Client: The target is an acyl carrier protein from Micromonosporaceae.

Target sequence: MSTDELLALIAAGIADVTGRPAPALTVDADLAALGLDSLQALELVAWAEERLRVRVPDEELATIRSIGDLSGVLAARLPAGTP

Starting binder: SRSPRLIELILKEVISQFRDALEAGDEEAIDELLSKKQVQEAFRELEESEEYDEIVEELLEEFEEEIVEEVFERLAERLQ

Predicted starting complex, target first:
């Protein structure tokens, strides 16, 4: 899975969690600046985990502040050779 | 309905924020936190969950029983 594909997935998740279309995403955009509170960020992580069939360890959840943080922890869990 | 993992994650965050707001004496923050629809829905779903005991055990590993019980009591009152 490319970085662009992962960002598109995250944008879909933001739209699902907030009920509004996501703006164009950059890796350094903070989730809070995009309008997600801490609970919505957890919903977003769970939403992405389900679609990607991955599990982010609980200790890494606290490190997620930006789109890049989220995409990084998700990408680290994707199996080799899987998009 | 929310998965057991999501219920646990939401409630851990709620209890953490509740504790911080309580220490700050910020009752307005407490009221805002506990009035959020997703918080009340997660608590209702916990009460109906087959994994209730397992989730509560996870909360008690991280938080004191007194604070967990206070949050649950206040949430239960708001669902009435």
């Amino acid at each position: 899975m490319s970085t662009d594909e992962l960002l598109a997935l995250i944008a879909a998740g933001i739209a699902d969690v907030t009920g509004r279309p996501a703006p164009a995403l950059t890796v350094d955009a903070d989730l809070a600046a995009l309008g997600l509170d801490s609970l919505q960020a957890l919903e977003l992580v769970a939403w992405a985990e389900e679609r990607l069939r991955v599990r982010v360890p609980d200790e890494e959840l606290a490190t997620i502040r930006s789109i890049g943080d989220l995409s990084g922890v998700l990408a680290a869990r994707l199996p080799a050779g899987t998009p | 309905s929310r998965s057991p993992r999501l219920i646990e994650l939401i409630l851990k965050e709620v209890i953490s924020q509740f504790r911080d707001a309580l220490e700050a004496g910020d009752e307005e923050a407490i009221d805002e936190l506990l009035s959020k629809k997703q918080v009340q829905e997660a608590f209702r779903e916990l009460e109906e969950s087959e994994e209730y005991d397992e989730i509560v055990e996870e909360l008690l590993e991280e938080f004191e029983e007194e604070i967990v019980e206070e949050v649950f009591e206040r949430l239960a009152e708001r669902l009435q």

Consultant: Every structure and outcome here is a computed prediction, with no binding measured.

Client: Rate R78K as a change to the binder.

Consultant: Neutral for predicted binding, so the start remains our reference, the best design so far. Neither arginine nor lysine at this helix 5 position keeps contact with the target.

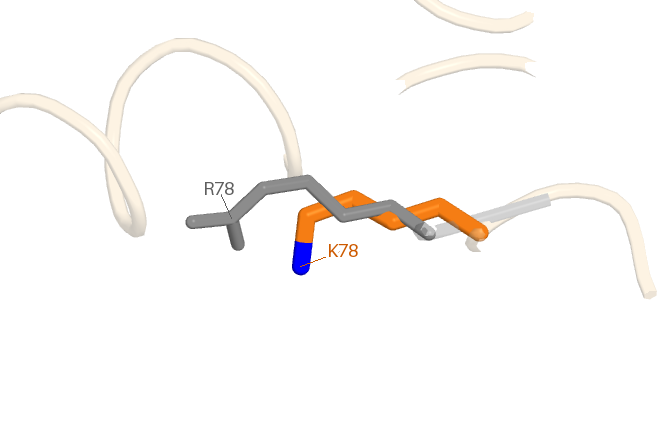
R78K, with no target residue near enough to draw; close-ups show old side chains gray, new ones orange and target residues blue. Throughout, dashed lines are the polar contacts of just the one model drawn; the text goes by what most predictions agree on, which may be fewer bonds.

Client: Does L6P favor or disfavor binding?

Consultant: It strongly disfavors predicted binding. In the binder's helix 1, L6 rests against target E43 and A46, whereas proline reaches only A46. Proline also lacks a backbone amide hydrogen, so it may distort the helix.

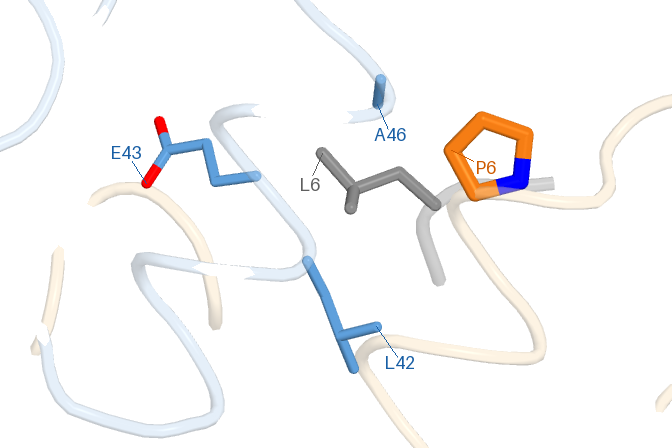
L6P beside target L42, E43 and A46.

Client: Where does the I10V variant stand relative to the reference?

Consultant: Far behind, as modelled. Both side chains, in helix 1, merely graze target L39 and L42. The contacts don't explain so large a drop, though the smaller valine may leave this hydrophobic spot underfilled.

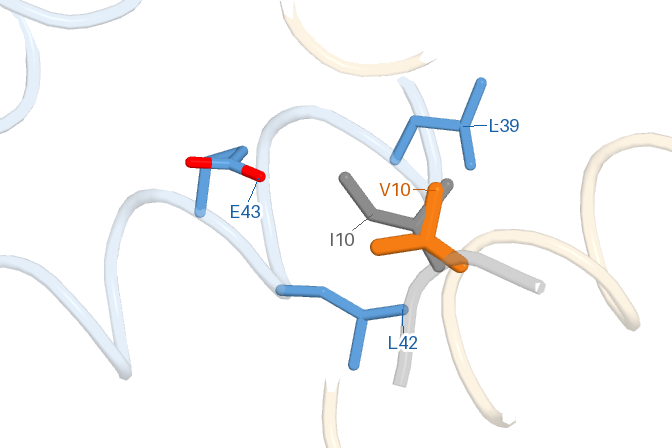
I10V beside target L39, L42 and E43.

Client: How does E8R stack up?

Consultant: It is predicted to pull ahead, and becomes the reference. E8 in binder helix 1 puts a negative charge near target D58. Arginine turns that likely repulsion into a salt bridge.

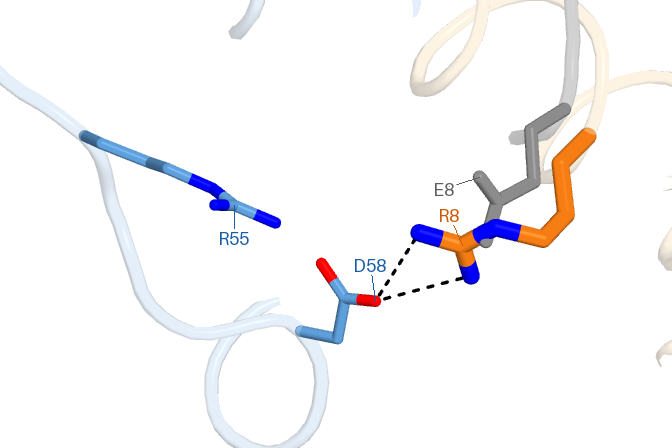
E8R with target R55 and D58.

Client: How would you rate Q38D?

Consultant: Most likely neutral in the predictions, and it isn't kept. In binder helix 3, Q38 leans on target L39; aspartate gives that up and sits near the target's like-charged E43. That packing therefore seems dispensable.

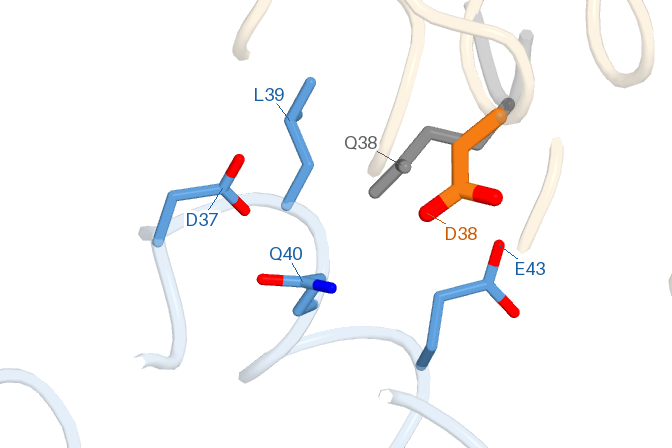
Q38D with target D37, L39, Q40 and E43.

Client: Comment on whether R5Q with E13D favors binding.

Consultant: The pair heavily disfavors predicted binding. In helix 1, binder R5 forms salt bridges with target E49 and D58, lies against R55 and hydrogen-bonds to the V56 backbone. Binder E13 hydrogen-bonds to target S38 and touches L39. The variant cannot be placed reliably, perhaps because both replacements are shorter and one loses its charge.

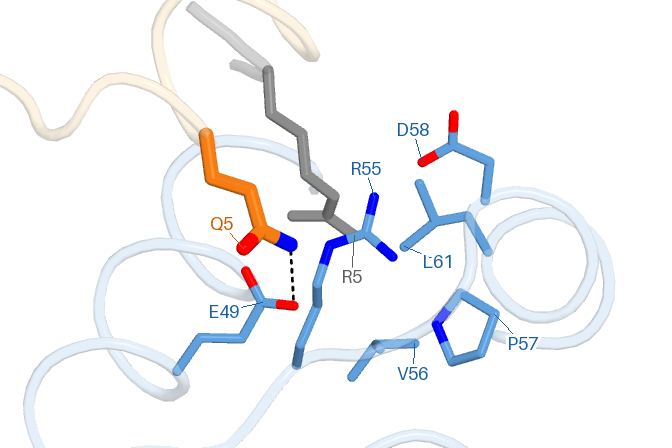
R5Q with target E49, R55, V56 and D58.

Client: Where do I10Y, Q17E and Q38R together leave the binder?

Consultant: Far behind the reference, by prediction. Binder Y10 presses against target L39, L42 and E43, hydrogen-bonding to E43, and binder R38 pairs with target D37. However, position 17 in helix 1 loses its hydrogen bond to target S38. That loss or tyrosine's bulk might outweigh the added contacts.

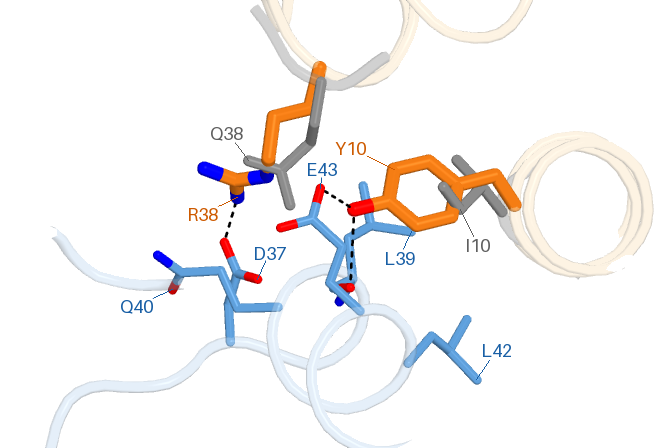
I10Y and Q38R with target D37, L39, Q40, L42 and E43.

Client: How does R2Y with E65P compare?

Consultant: Roughly level in the model, so neither is kept. Binder loop position 2 trades a salt bridge with target E43 for a hydrogen bond, while position 65 in helix 5 has no lasting contact either way. Binder E13 also loses its hydrogen bond to target S38, and binder Q38 its packing against target L39.

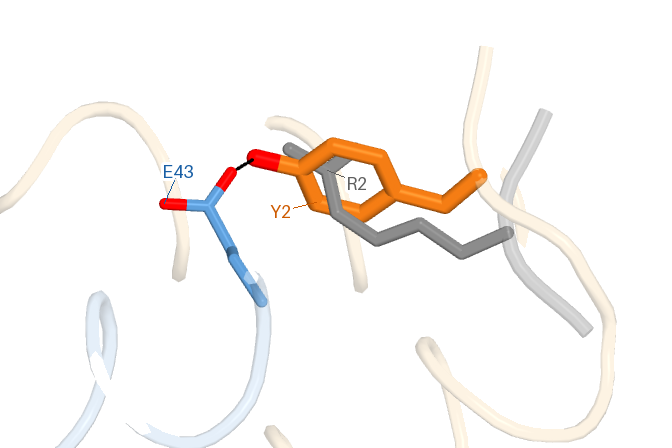
R2Y beside target E43.

Client: Rate the combination R8L, V14A and Q38E.

Consultant: Harmful to predicted binding. Binder position 8 loses its salt bridge with target D58, and alanine in helix 1 only brushes target L39, where V14 sits snugly. Binder E38 hydrogen-bonds to target Q40 but approaches the target's negative D37. Any of these could contribute.

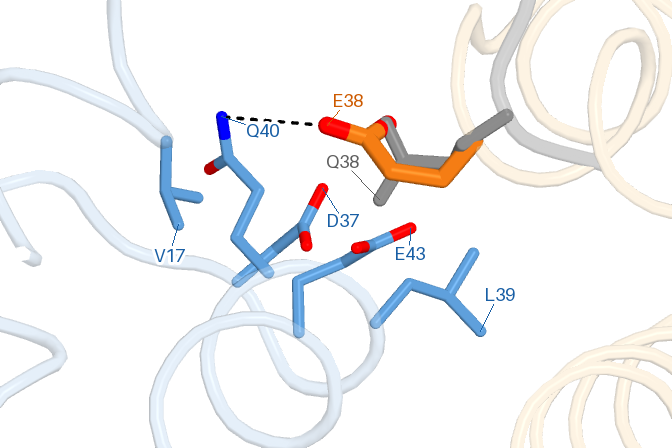
Q38E with target D37, L39, Q40 and E43.

Client: Does R2Y with R8L help or hinder binding?

Consultant: It is expected to hinder it. Binder Y2 again hydrogen-bonds to target E43, and leucine again cannot pair with target D58. Since R2Y is tolerated alongside E65P, R8L is the likelier cause, though it isn't isolated.

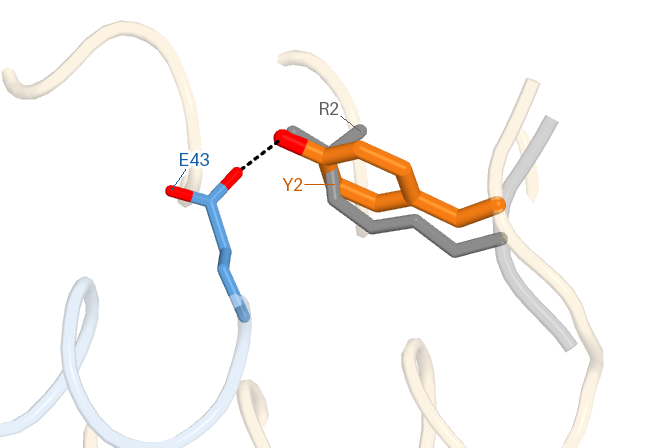
R2Y with target E43.

Client: Where does the variant with I10L, K37R and E73R stand?

Consultant: Ahead in the predictions, and all three mutations enter the reference. Binder L10 settles against target L39, L42 and E43, which isoleucine only skims. Binder positions 37 in helix 3 and 73 in helix 5 make no stable contact before or after. Leucine's different branching plausibly fits better, but the gain belongs to the trio.

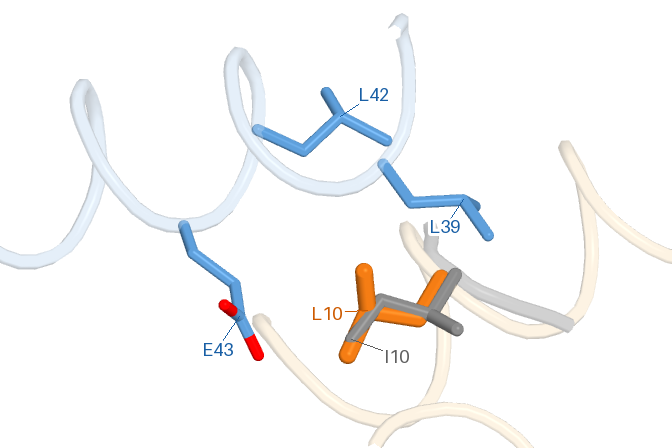
I10L beside target L39, L42 and E43.

Client: How does L6R with E13T measure up?

Consultant: Far behind, as computed. Binder position 6 abandons target E43 and A46 for a salt bridge with E49, near the target's positive R55. Binder T13 keeps its packing but loses the hydrogen bond to target S38, and binder L10 slips off target L42. A new salt bridge apparently cannot repay these losses.

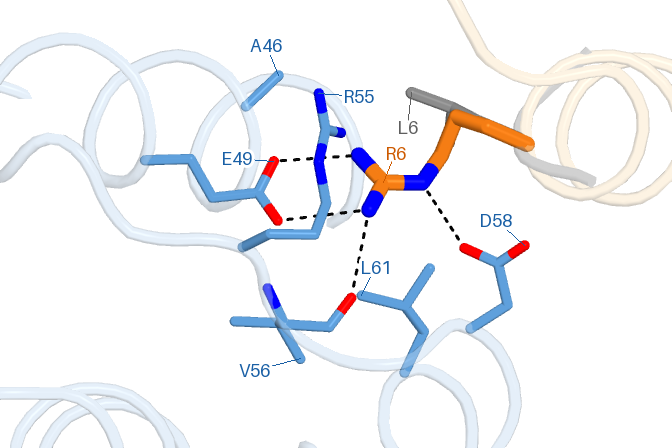
L6R with target A46, E49 and R55, the old binder laid onto the new pose.

Client: What is your rating of R5Q, L9M and E13R together?

Consultant: Very harmful to predicted binding. The mutations alter binder R5's charge network, helix 1 residue L9 where it meets target L61, and binder E13's hold on target S38. No dependable pose emerges, so the new contacts are unknown and no single mutation can be blamed.

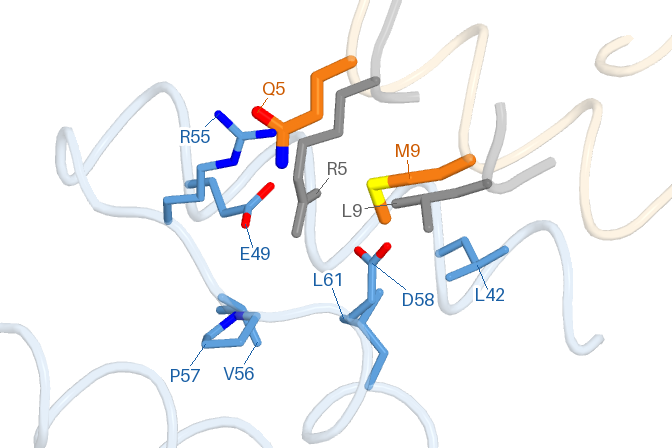
R5Q and L9M with target L42, E49, R55, D58 and L61.

Client: Is R2Y with V39T favorable or unfavorable?

Consultant: Favorable for modelled binding, and both join the reference. Binder Y2 replaces the salt bridge to target E43 with a hydrogen bond plus packing. T39 in binder helix 3, like valine, hardly reaches target L39.

Elsewhere, binder R37 now bridges to target E43 and hydrogen-bonds to the target's V17 backbone, and binder K36 meets target L39, though binder L10 leaves E43. This rearrangement may explain the gain, which neither mutation can claim alone.

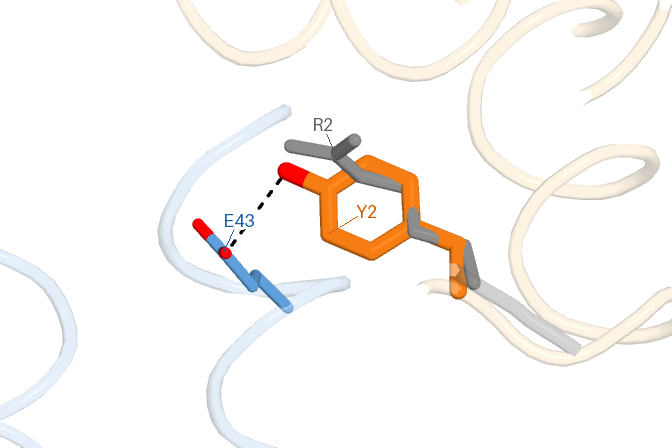
R2Y next to target E43.

Client: Where does E13Y fall relative to the reference?

Consultant: Behind it, in the prediction. Tyrosine keeps glutamate's hydrogen bond to target S38 and its packing against S38, L39 and L42. Yet binder V14 loses target L39, and binder Q17 its bond to target S38, suggesting that the ring displaces its neighbors.

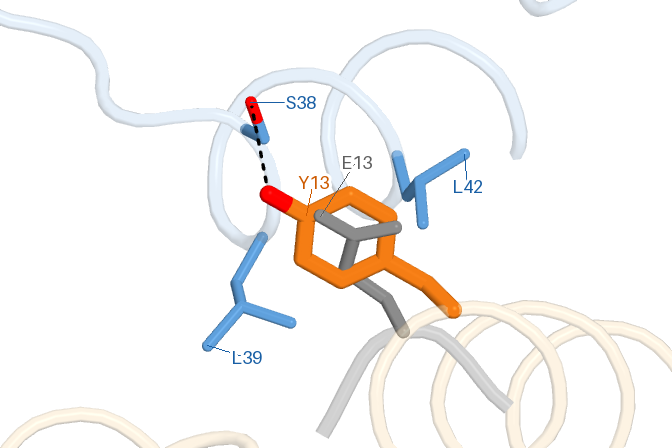
E13Y with target S38, L39 and L42.

Client: How do V14A, L33V and R37H stack up?

Consultant: Behind the reference on computed binding. Binder V14's packing against target L39 disappears, as does the faint touch there from L33 in helix 2. Histidine keeps neither of binder R37's links to target V17 and E43. These losses can't be weighed separately.

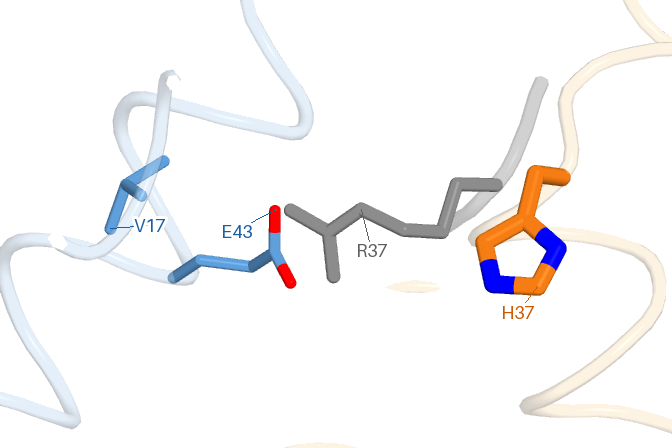
R37H with target V17 and E43.

Client: Rate R37L alone.

Consultant: Severely harmful, the model predicts. Leucine's side chain can supply neither the salt bridge to target E43 nor the hydrogen bond to target V17, and the variant has no trustworthy pose. Binder R37 appears important in this arrangement.

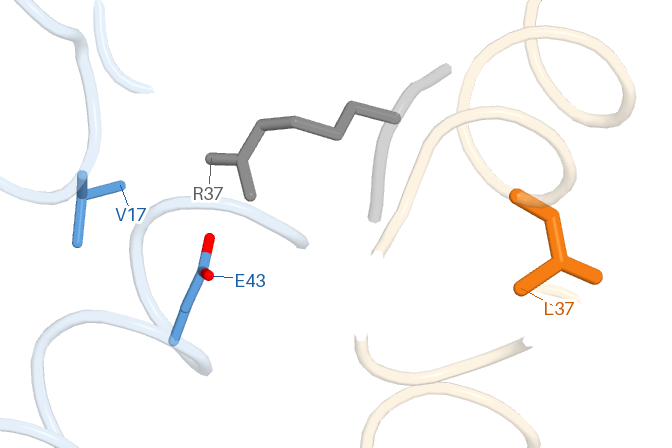
R37L with target V17 and E43, the variant laid onto the earlier design's pose.

Client: Does Y2H with R37S favor binding?

Consultant: It disfavors predicted binding. Binder H2 retains the hydrogen bond to target E43 without tyrosine's packing, and serine loses both of arginine's contacts. Binder K36 also leaves target L39, and binder Q38 loses a hydrogen bond to target E43. This fits a need for binder R37, though Y2H may contribute.

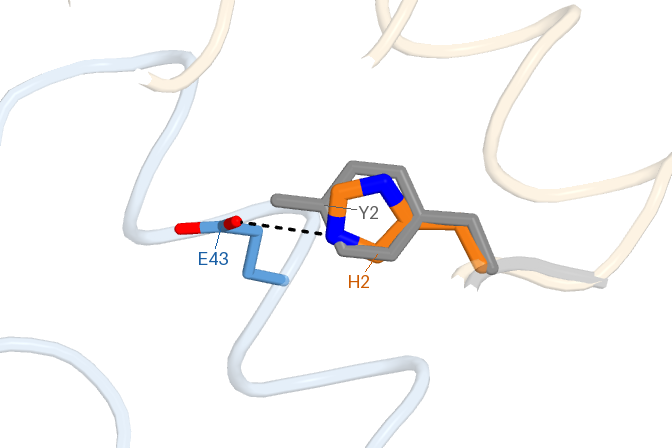
Y2H beside target E43.

Client: Where does the variant with L6K, L10R and E13D stand?

Consultant: Far behind the reference in predicted binding. Between them, binder L6 and L10 cover target L39, L42, E43 and A46, while binder E13 bonds to target S38. The variant finds no convincing placement, plausibly because it puts charges against a largely hydrophobic patch while shortening a hydrogen-bonding side chain.

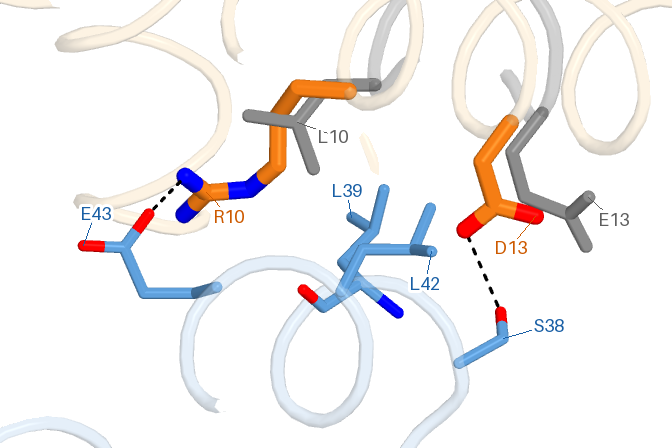
E13D and L10R with target S38, L39, L42 and E43.

Client: Which design is best overall?

Consultant: The one carrying R2Y, E8R, I10L, K37R, V39T and E73R. It is predicted to be far better than the start, with a confidently modelled interface.

Its sequence: SYSPRLIRLLLKEVISQFRDALEAGDEEAIDELLSKRQTQEAFRELEESEEYDEIVEELLEEFEEEIVEEVFRRLAERLQ

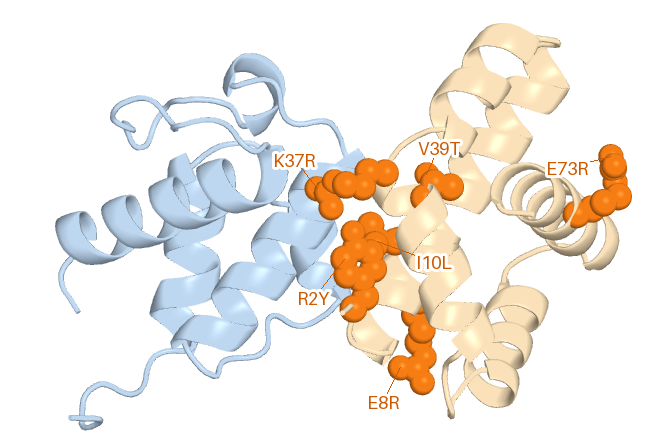
The whole final complex, with the target pale blue, the binder pale orange and side chains that differ from the start as orange spheres.

Client: What does this target want from a binder?

Consultant: The predictions favor an aliphatic face on binder helix 1, with L6, L9, L10 and V14 covering target L39, L42, A46 and L61. Fit seems delicate at position 10, where valine alone is very costly.

Around that core, they favor positive side chains facing the target's acids: binder R5 with target E49 and D58, binder K36 with target D37, and binder R37 with target E43 and the V17 backbone. Arginine also beats glutamate at binder position 8, although its salt bridge is absent from the final model. Binder E13 and Q17 provide hydrogen bonds to target S38, and binder Y2 to target E43.

They argue against proline at binder position 6, tyrosine at 13 and replacing R37 once it is engaged. Less directly, from combined mutations, they also discourage charges at binder positions 6 and 10, shrinking E13 or V14, and giving up R5.